Researcher: The target is the epsilon chain of a bacterial ATP synthase, and the binder is a helical miniprotein.

Target: MTTTFELKVLSPNRALPSFKARSAVLPGTLGYMTILPDHAAMIAELEAGEVVVEAQGAPAEHFFISGGYVEVDHNRVSVLADVVEKAKDINLAQAEAALSAAQAVLSSLTPDVDVEEANRVLRSAQARVQVARGSSQVKH

Starting binder: RIRNGFARWLVRNFPPFVEDDPEIVDKMRQAAERVEEEIREGQRKGSPLPMEPVIAAIRESTRELRDLLREYVKRYPNNEDARNFLETLDELLS

Modelled complex:
Amino acid sequence: MTTTFELKVLSPNRALPSFKARSAVLPGTLGYMTILPDHAAMIAELEAGEVVVEAQGAPAEHFFISGGYVEVDHNRVSVLADVVEKAKDINLAQAEAALSAAQAVLSSLTPDVDVEEANRVLRSAQARVQVARGSSQVKH
Amino acid sequence: RIRNGFARWLVRNFPPFVEDDPEIVDKMRQAAERVEEEIREGQRKGSPLPMEPVIAAIRESTRELRDLLREYVKRYPNNEDARNFLETLDELLS
């Protein structure tokens, strides 16, 4: 008897197909958290980072998310993020360029820069590069 | 300042609608702010509320937003961003 939960990973302009998942690892603001079947009801903010989904009968899927939130209720798990990308689909050079651009914004702060948003963008760009590099490093 | 990822996600995706119908856009903004407040309350340390009622309240407020967005899409069917967002909210609530 296999225990799974329904996982939805949603972005503003599309919904990915749902997963029948055995586990999901999510980038919580206080550290990575693991969701298993029959997890208690929860709402948590997610920061930019890696989502790892272990589906029944398949290799783990790895995603980058740009932050968001998770809602867990009665074996239904919904992750909402601004950006969702499969780790293998991330172009590393583009990710490194986005990181450099985010760093430039913070190095030339003016009084009207939204520092919190600029830091969110920086953390997202950092995590995106890490996810892209980590997927290639797993084979080493 | 909006710090919650879901509320930030909602606010980030509203700007394409603002110019078309300020009254319904304002109602949608208010609904999104209510969702943010409910999520923040549910995440706050020491909250007296059990999580199940908090999640139910958030889902009800999200349905209100989805219903307003559905009305918006009926008025402005060529707004692709609004249609895509409606599809995502429908999936979230399904």

What is the site like?

Modeller: It is mostly strands, with the target's hydrophobic L10, I43, Y69 and L80 among charged neighbours such as K8, E45, E71 and D82, plus a loop carrying P12 and N13. All the structures and effects I describe are a model's predictions, unverified by experiment.

Researcher: In the binder, what happens with R to Y at position 12 and L to V at position 92?

Modeller: Predicted affinity falls. R12 forms a salt bridge with target D82, whereas tyrosine finds no lasting partner. V92 still touches target L10 and L80, so the lost charge pair may be the greater cost.

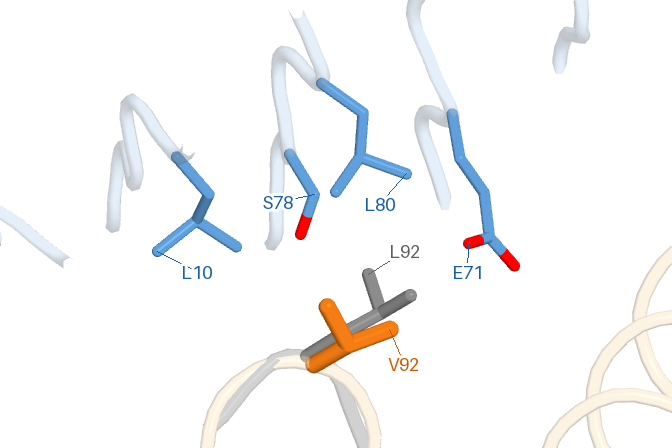
L to V at position 92 near target L10 and L80, with the old side chain gray, the new orange and target residues blue. Here and below, any dashes link polar atoms that lie close in one sampled model; some don't hold up in repeat predictions, and the text doesn't count them.

Researcher: And Q to D at position 43 with E to Q at position 91?

Modeller: This mutant is less likely to bind, by the model. The shorter, charged D43 loses contact with the target's hydrophobic I43. Q91 keeps a backbone hydrogen bond to target K8 and still touches target A15, but no longer rests against K8 or L10.

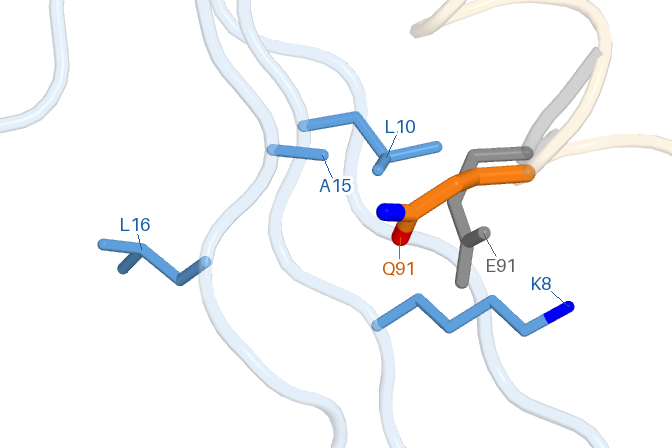
E to Q at position 91, with target K8, L10 and A15.

Researcher: What about F to L at position 85 and E to F at position 91?

Modeller: Predicted binding is sharply reduced, and the binder cannot be placed reliably. The parent sequence has F85 against target P12, and E91 against target K8, L10 and A15. Leucine may cover the proline less well, or a ring at 91 may be too bulky.

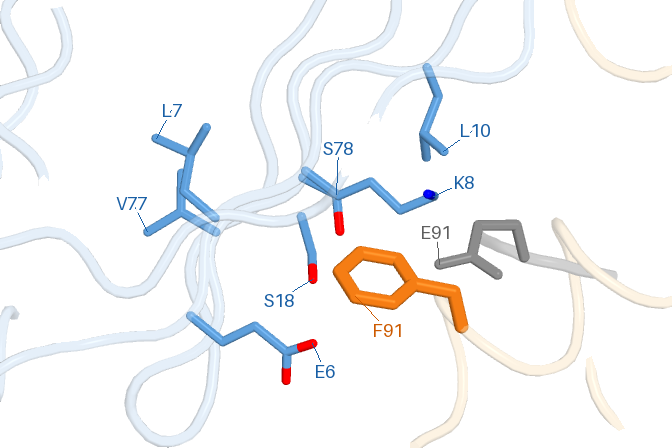
E to F at position 91, near target K8 and L10.

Researcher: Take R to S at position 1, G to P at position 5, V to E at position 11 and T to V at position 88.

Modeller: Predicted affinity rises, and this becomes the parent sequence. Where glycine only grazed the target, P5 meets its I43 and Y69. V88 trades threonine's hydrogen bond to the target S11 backbone for contact along that loop, from S11 to R14. Binder W9 gains target Y69 and a hydrogen bond to the L80 backbone. S1 gives up a salt bridge with target E116, and E11 makes no lasting contact. Added nonpolar packing plausibly helps, though no mutation is isolated.

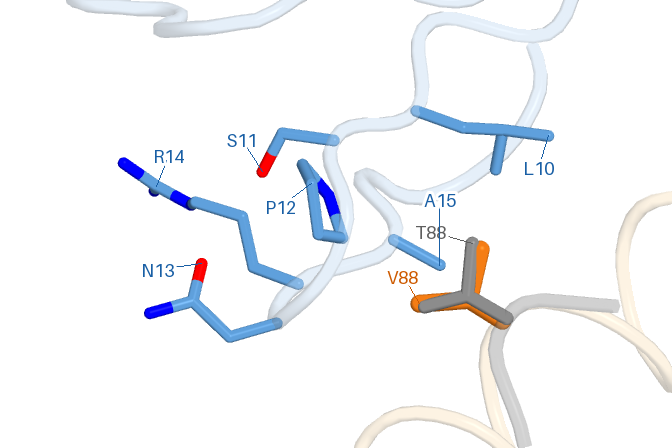
T to V at position 88, beside target S11, P12, N13 and R14.

Researcher: How about F to L at position 6, D to G at position 20, D to E at position 90 and S to R at position 94?

Modeller: The model makes binding less likely. L6 touches target L80 instead of Y69, and R94 retains only its backbone hydrogen bond to target K8. Binder W9 also loses its newly gained contacts. Positions 20 and 90 stay off the interface.

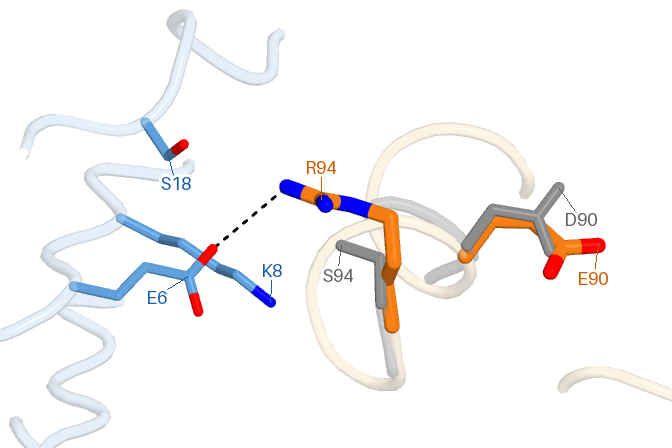
S to R at position 94 and D to E at position 90, with target E6, K8 and S18.

Researcher: Suppose P to E at position 5, I to V at position 55, R to Y at position 59 and E to I at position 91.

Modeller: Predicted affinity drops steeply, leaving no dependable placement. Binder P5 and I55 both cover target I43 in the parent sequence, so adding charge at one and shortening the other could weaken that patch. The cause remains uncertain.

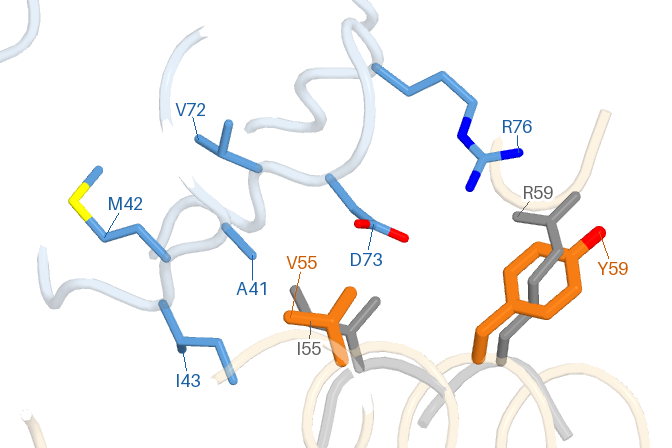
I to V at position 55 and R to Y at position 59, near target I43, D73 and R76.

Researcher: What do V to D at position 88 and L to I at position 92 do?

Modeller: The mutant is far less likely to bind, by the model, and its position is unresolved. Aspartate may be costly to bury where V88 meets the target loop, and isoleucine's branching may fit target L10 and L80 less well.

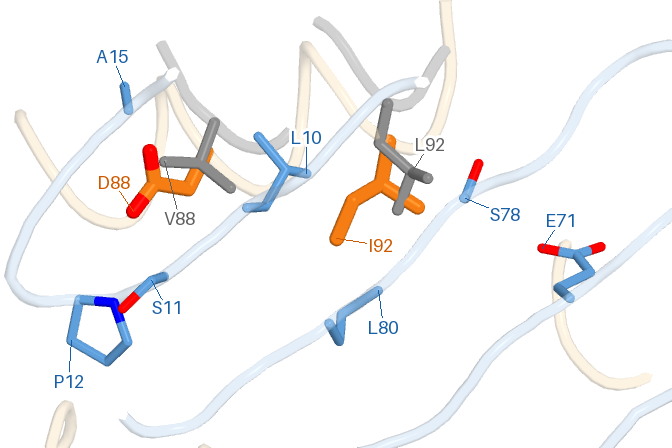
V to D at position 88 and L to I at position 92, with target L10, P12 and L80.

Researcher: And R to H at position 8 with V to Y at position 88?

Modeller: There is a large fall in predicted affinity. H8 touches target D82 but gives up the salt bridge with target E45. Y88 contacts target L10 through P12, losing N13 and R14. Binder W9 loses its hydrogen bonds to the target backbone, perhaps because the bulky tyrosine shifts the fit.

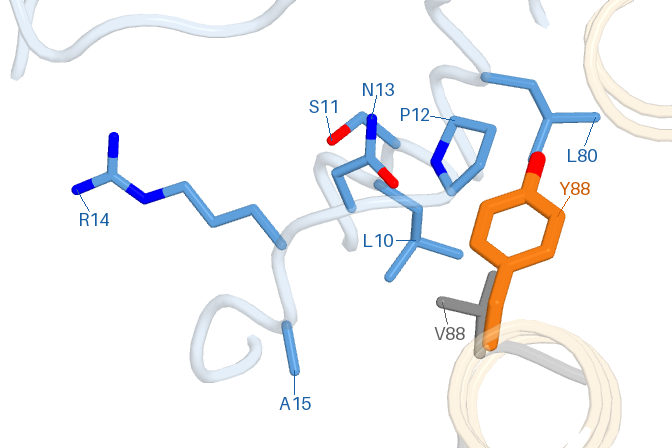
V to Y at position 88, with target L10 through A15.

Researcher: Consider I to V at position 39 and S to R at position 94.

Modeller: Predicted binding is reduced. V39 only brushes target I43. R94 loses serine's side-chain hydrogen bond to target K8 and puts a positive charge beside that lysine, a plausible source of repulsion.

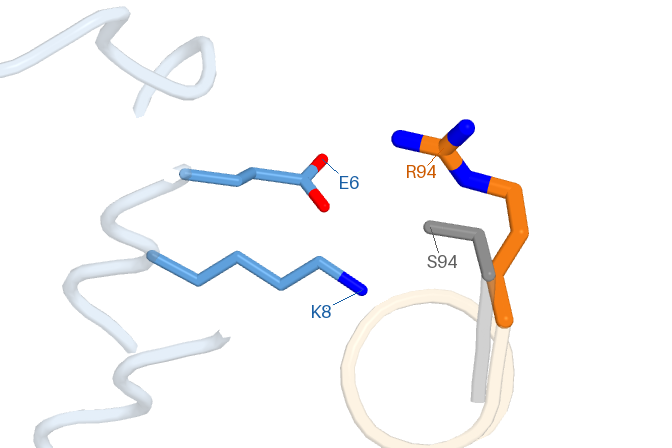
S to R at position 94, with target E6 and K8.

Researcher: What about I to K at position 58 and E to A at position 91?

Modeller: Predicted affinity falls. K58 gains a salt bridge with target E71 and a hydrogen bond to target Y69, but A91 loses its packing against target K8 and A15. Binder P5 leaves target I43, and W9 leaves Y69. The new polar contacts apparently do not compensate.

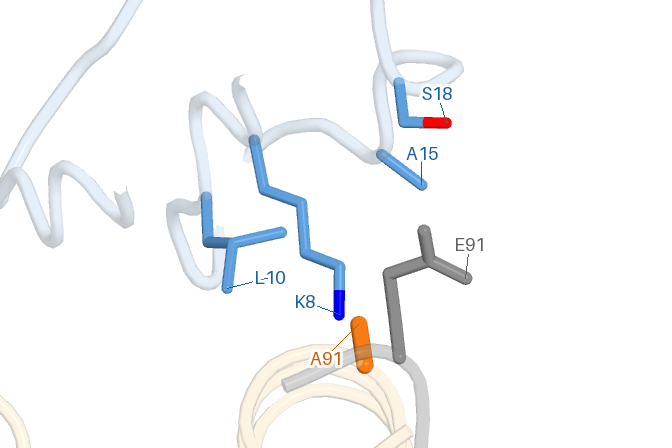
E to A at position 91, near target K8, L10 and A15.

Researcher: How does the binder fare with I to L at position 55 and Y to F at position 72?

Modeller: It is more likely to bind, by the model, and both mutations join the parent sequence. L55 keeps target D73 but leaves target I43, which binder I58 now contacts in place of V54. Position 72 stays off the interface. These contacts do not clearly explain the gain.

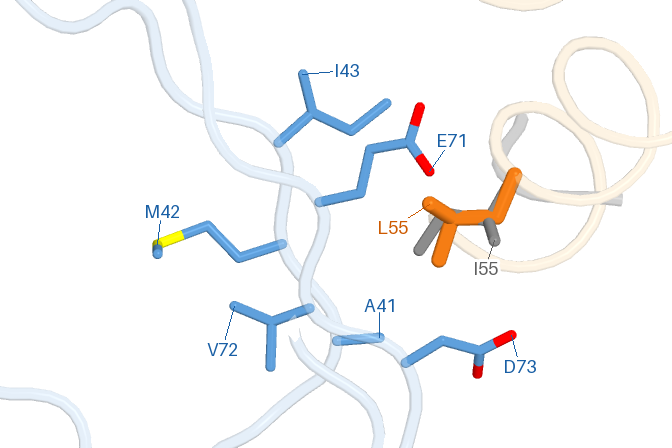
I to L at position 55, with target I43 and D73.

Researcher: And P to G at position 5 with R to L at position 29?

Modeller: Predicted binding is greatly reduced. Glycine loses proline's contacts with target I43 and Y69, while binder R8 loses target E45 and W9 loses Y69. Position 29 makes no lasting contact either way, which points to the missing proline, though an effect on folding is possible.

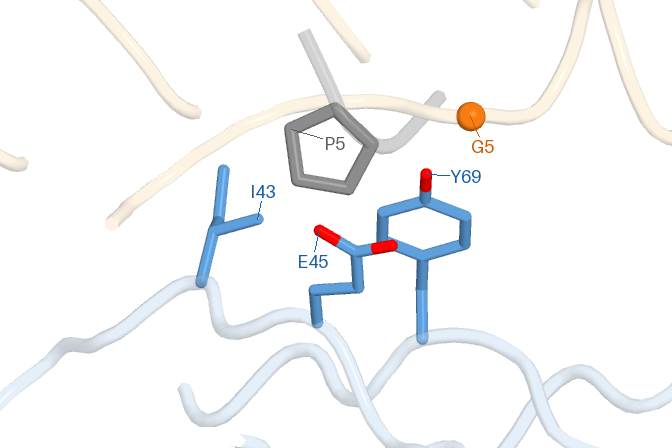
P to G at position 5, with target I43, E45 and Y69.

Researcher: What follows from I to A at position 58 and E to F at position 91?

Modeller: Predicted affinity plunges, and no convincing complex emerges. Alanine is probably too short to reach target I43 as I58 does. Both mutants with F91 fare very poorly, suggesting that a ring fits badly beside target K8 and L10.

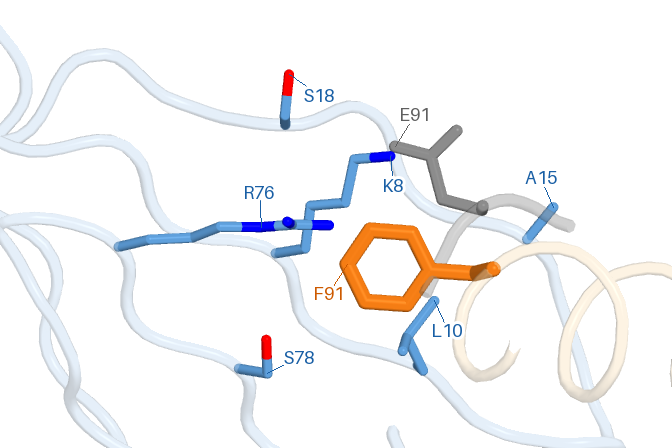
E to F at position 91, near target K8, L10 and A15.

Researcher: Take W to E at position 9, R to E at position 59, F to Y at position 85 and V to F at position 88.

Modeller: By the model, binding is much less likely, with no trustworthy arrangement. Binder W9 spans target P12, Y69 and L80, a surface glutamate is ill suited to cover. F88 also adds bulk at the target loop, so the blame cannot be assigned.

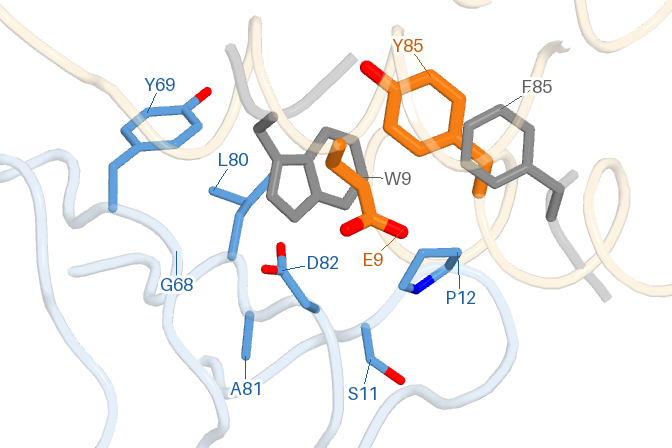
W to E at position 9 and F to Y at position 85, overlaid on the parent sequence's pose near target P12, Y69 and L80.

Researcher: How about I to F at position 2 and T to F at position 62?

Modeller: Predicted binding is improved, making this the parent sequence. F62 reaches target L80, which threonine did not, and binder P5 adds target A44. F2 has no lasting target contact, so extra hydrophobic cover on L80 is the likelier explanation.

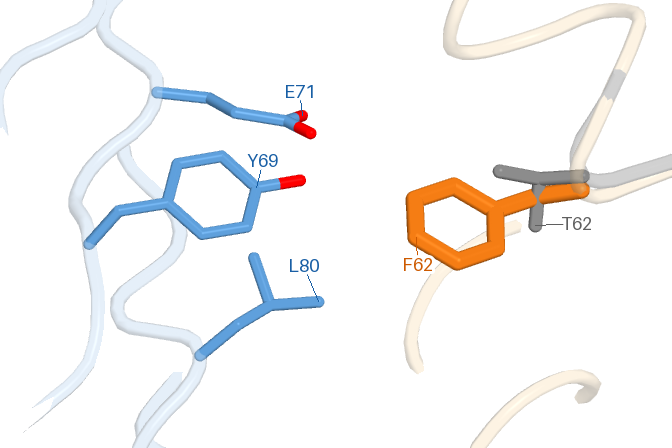
T to F at position 62, with target Y69, E71 and L80.

Researcher: And I to V at position 39 with E to V at position 91?

Modeller: Predicted binding is essentially unchanged, and the parent sequence stays. Position 39 is off the interface. V91 preserves the backbone hydrogen bond to target K8 and the contacts with target L10 and A15, so glutamate's charge seems dispensable here.

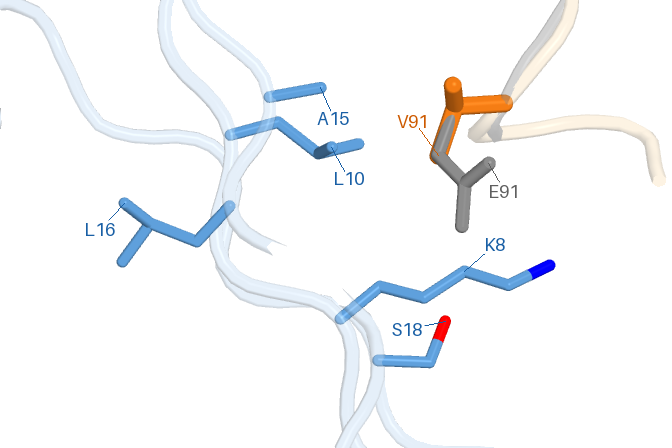
E to V at position 91, with target K8, L10 and A15.

Researcher: What about W to F at position 9 and Q to M at position 43?

Modeller: Predicted affinity falls sharply, and the binder shifts. F9 keeps only target P12, losing Y69, L80 and the hydrogen bonds to the target backbone; it is smaller and lacks tryptophan's ring NH. M43 meets target I43, E45 and Y69, where binder P5 used to sit, so either mutation could drive the shift.

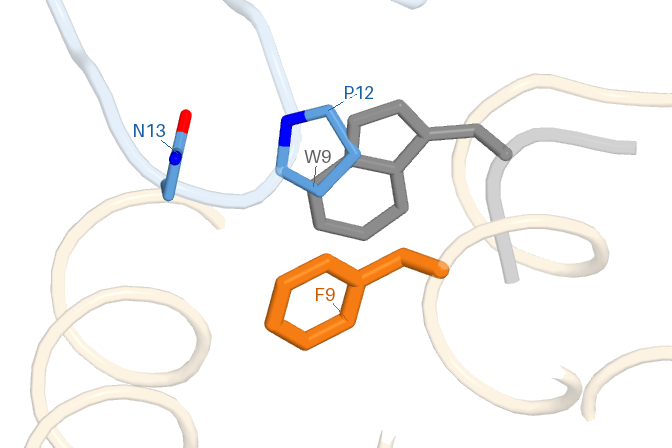
W to F at position 9, with the old binder overlaid on the new pose near target P12 and N13.

Researcher: Which design is best overall?

Modeller: The one completed by F2 and F62, which also carries S1, P5, E11, L55, F72 and V88. It is predicted to bind far better than the start, with a confidently modelled interface.

Final binder: SFRNPFARWLERNFPPFVEDDPEIVDKMRQAAERVEEEIREGQRKGSPLPMEPVLAAIRESFRELRDLLREFVKRYPNNEDARNFLEVLDELLS

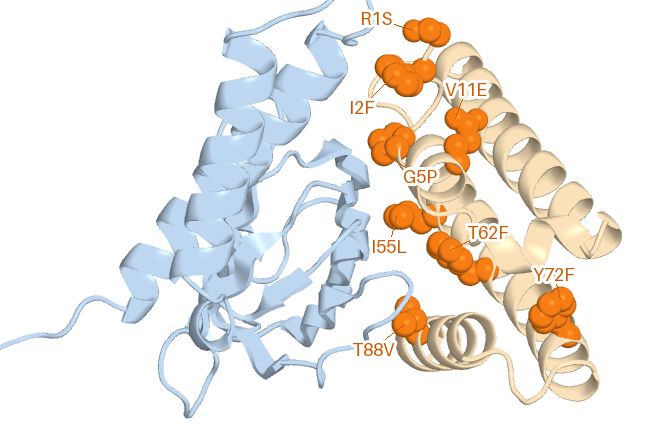
The final complex, with the target pale blue, the binder pale orange and side chains that differ from the start as orange spheres.

Researcher: What does this target want from a binder?

Modeller: The predictions favor hydrophobic cover with polar contacts around it, though these lessons come from combined mutations. Tryptophan at binder position 9 spans target P12, Y69 and L80 and hydrogen-bonds to the backbone. Proline at 5 and isoleucine at 58 cover target I43, phenylalanine at 62 and leucine at 92 cover target L80, and phenylalanine at 85 meets target P12. Compact valine suits 88, arginines at 8 and 12 pair with target E45 and D82, and serine at 94 hydrogen-bonds to target K8, with glutamate or valine tolerated at 91.

They disfavor replacing P5 or W9, aromatic rings at 88 or 91, aspartate at 88, and arginine at 94 beside the target's lysine.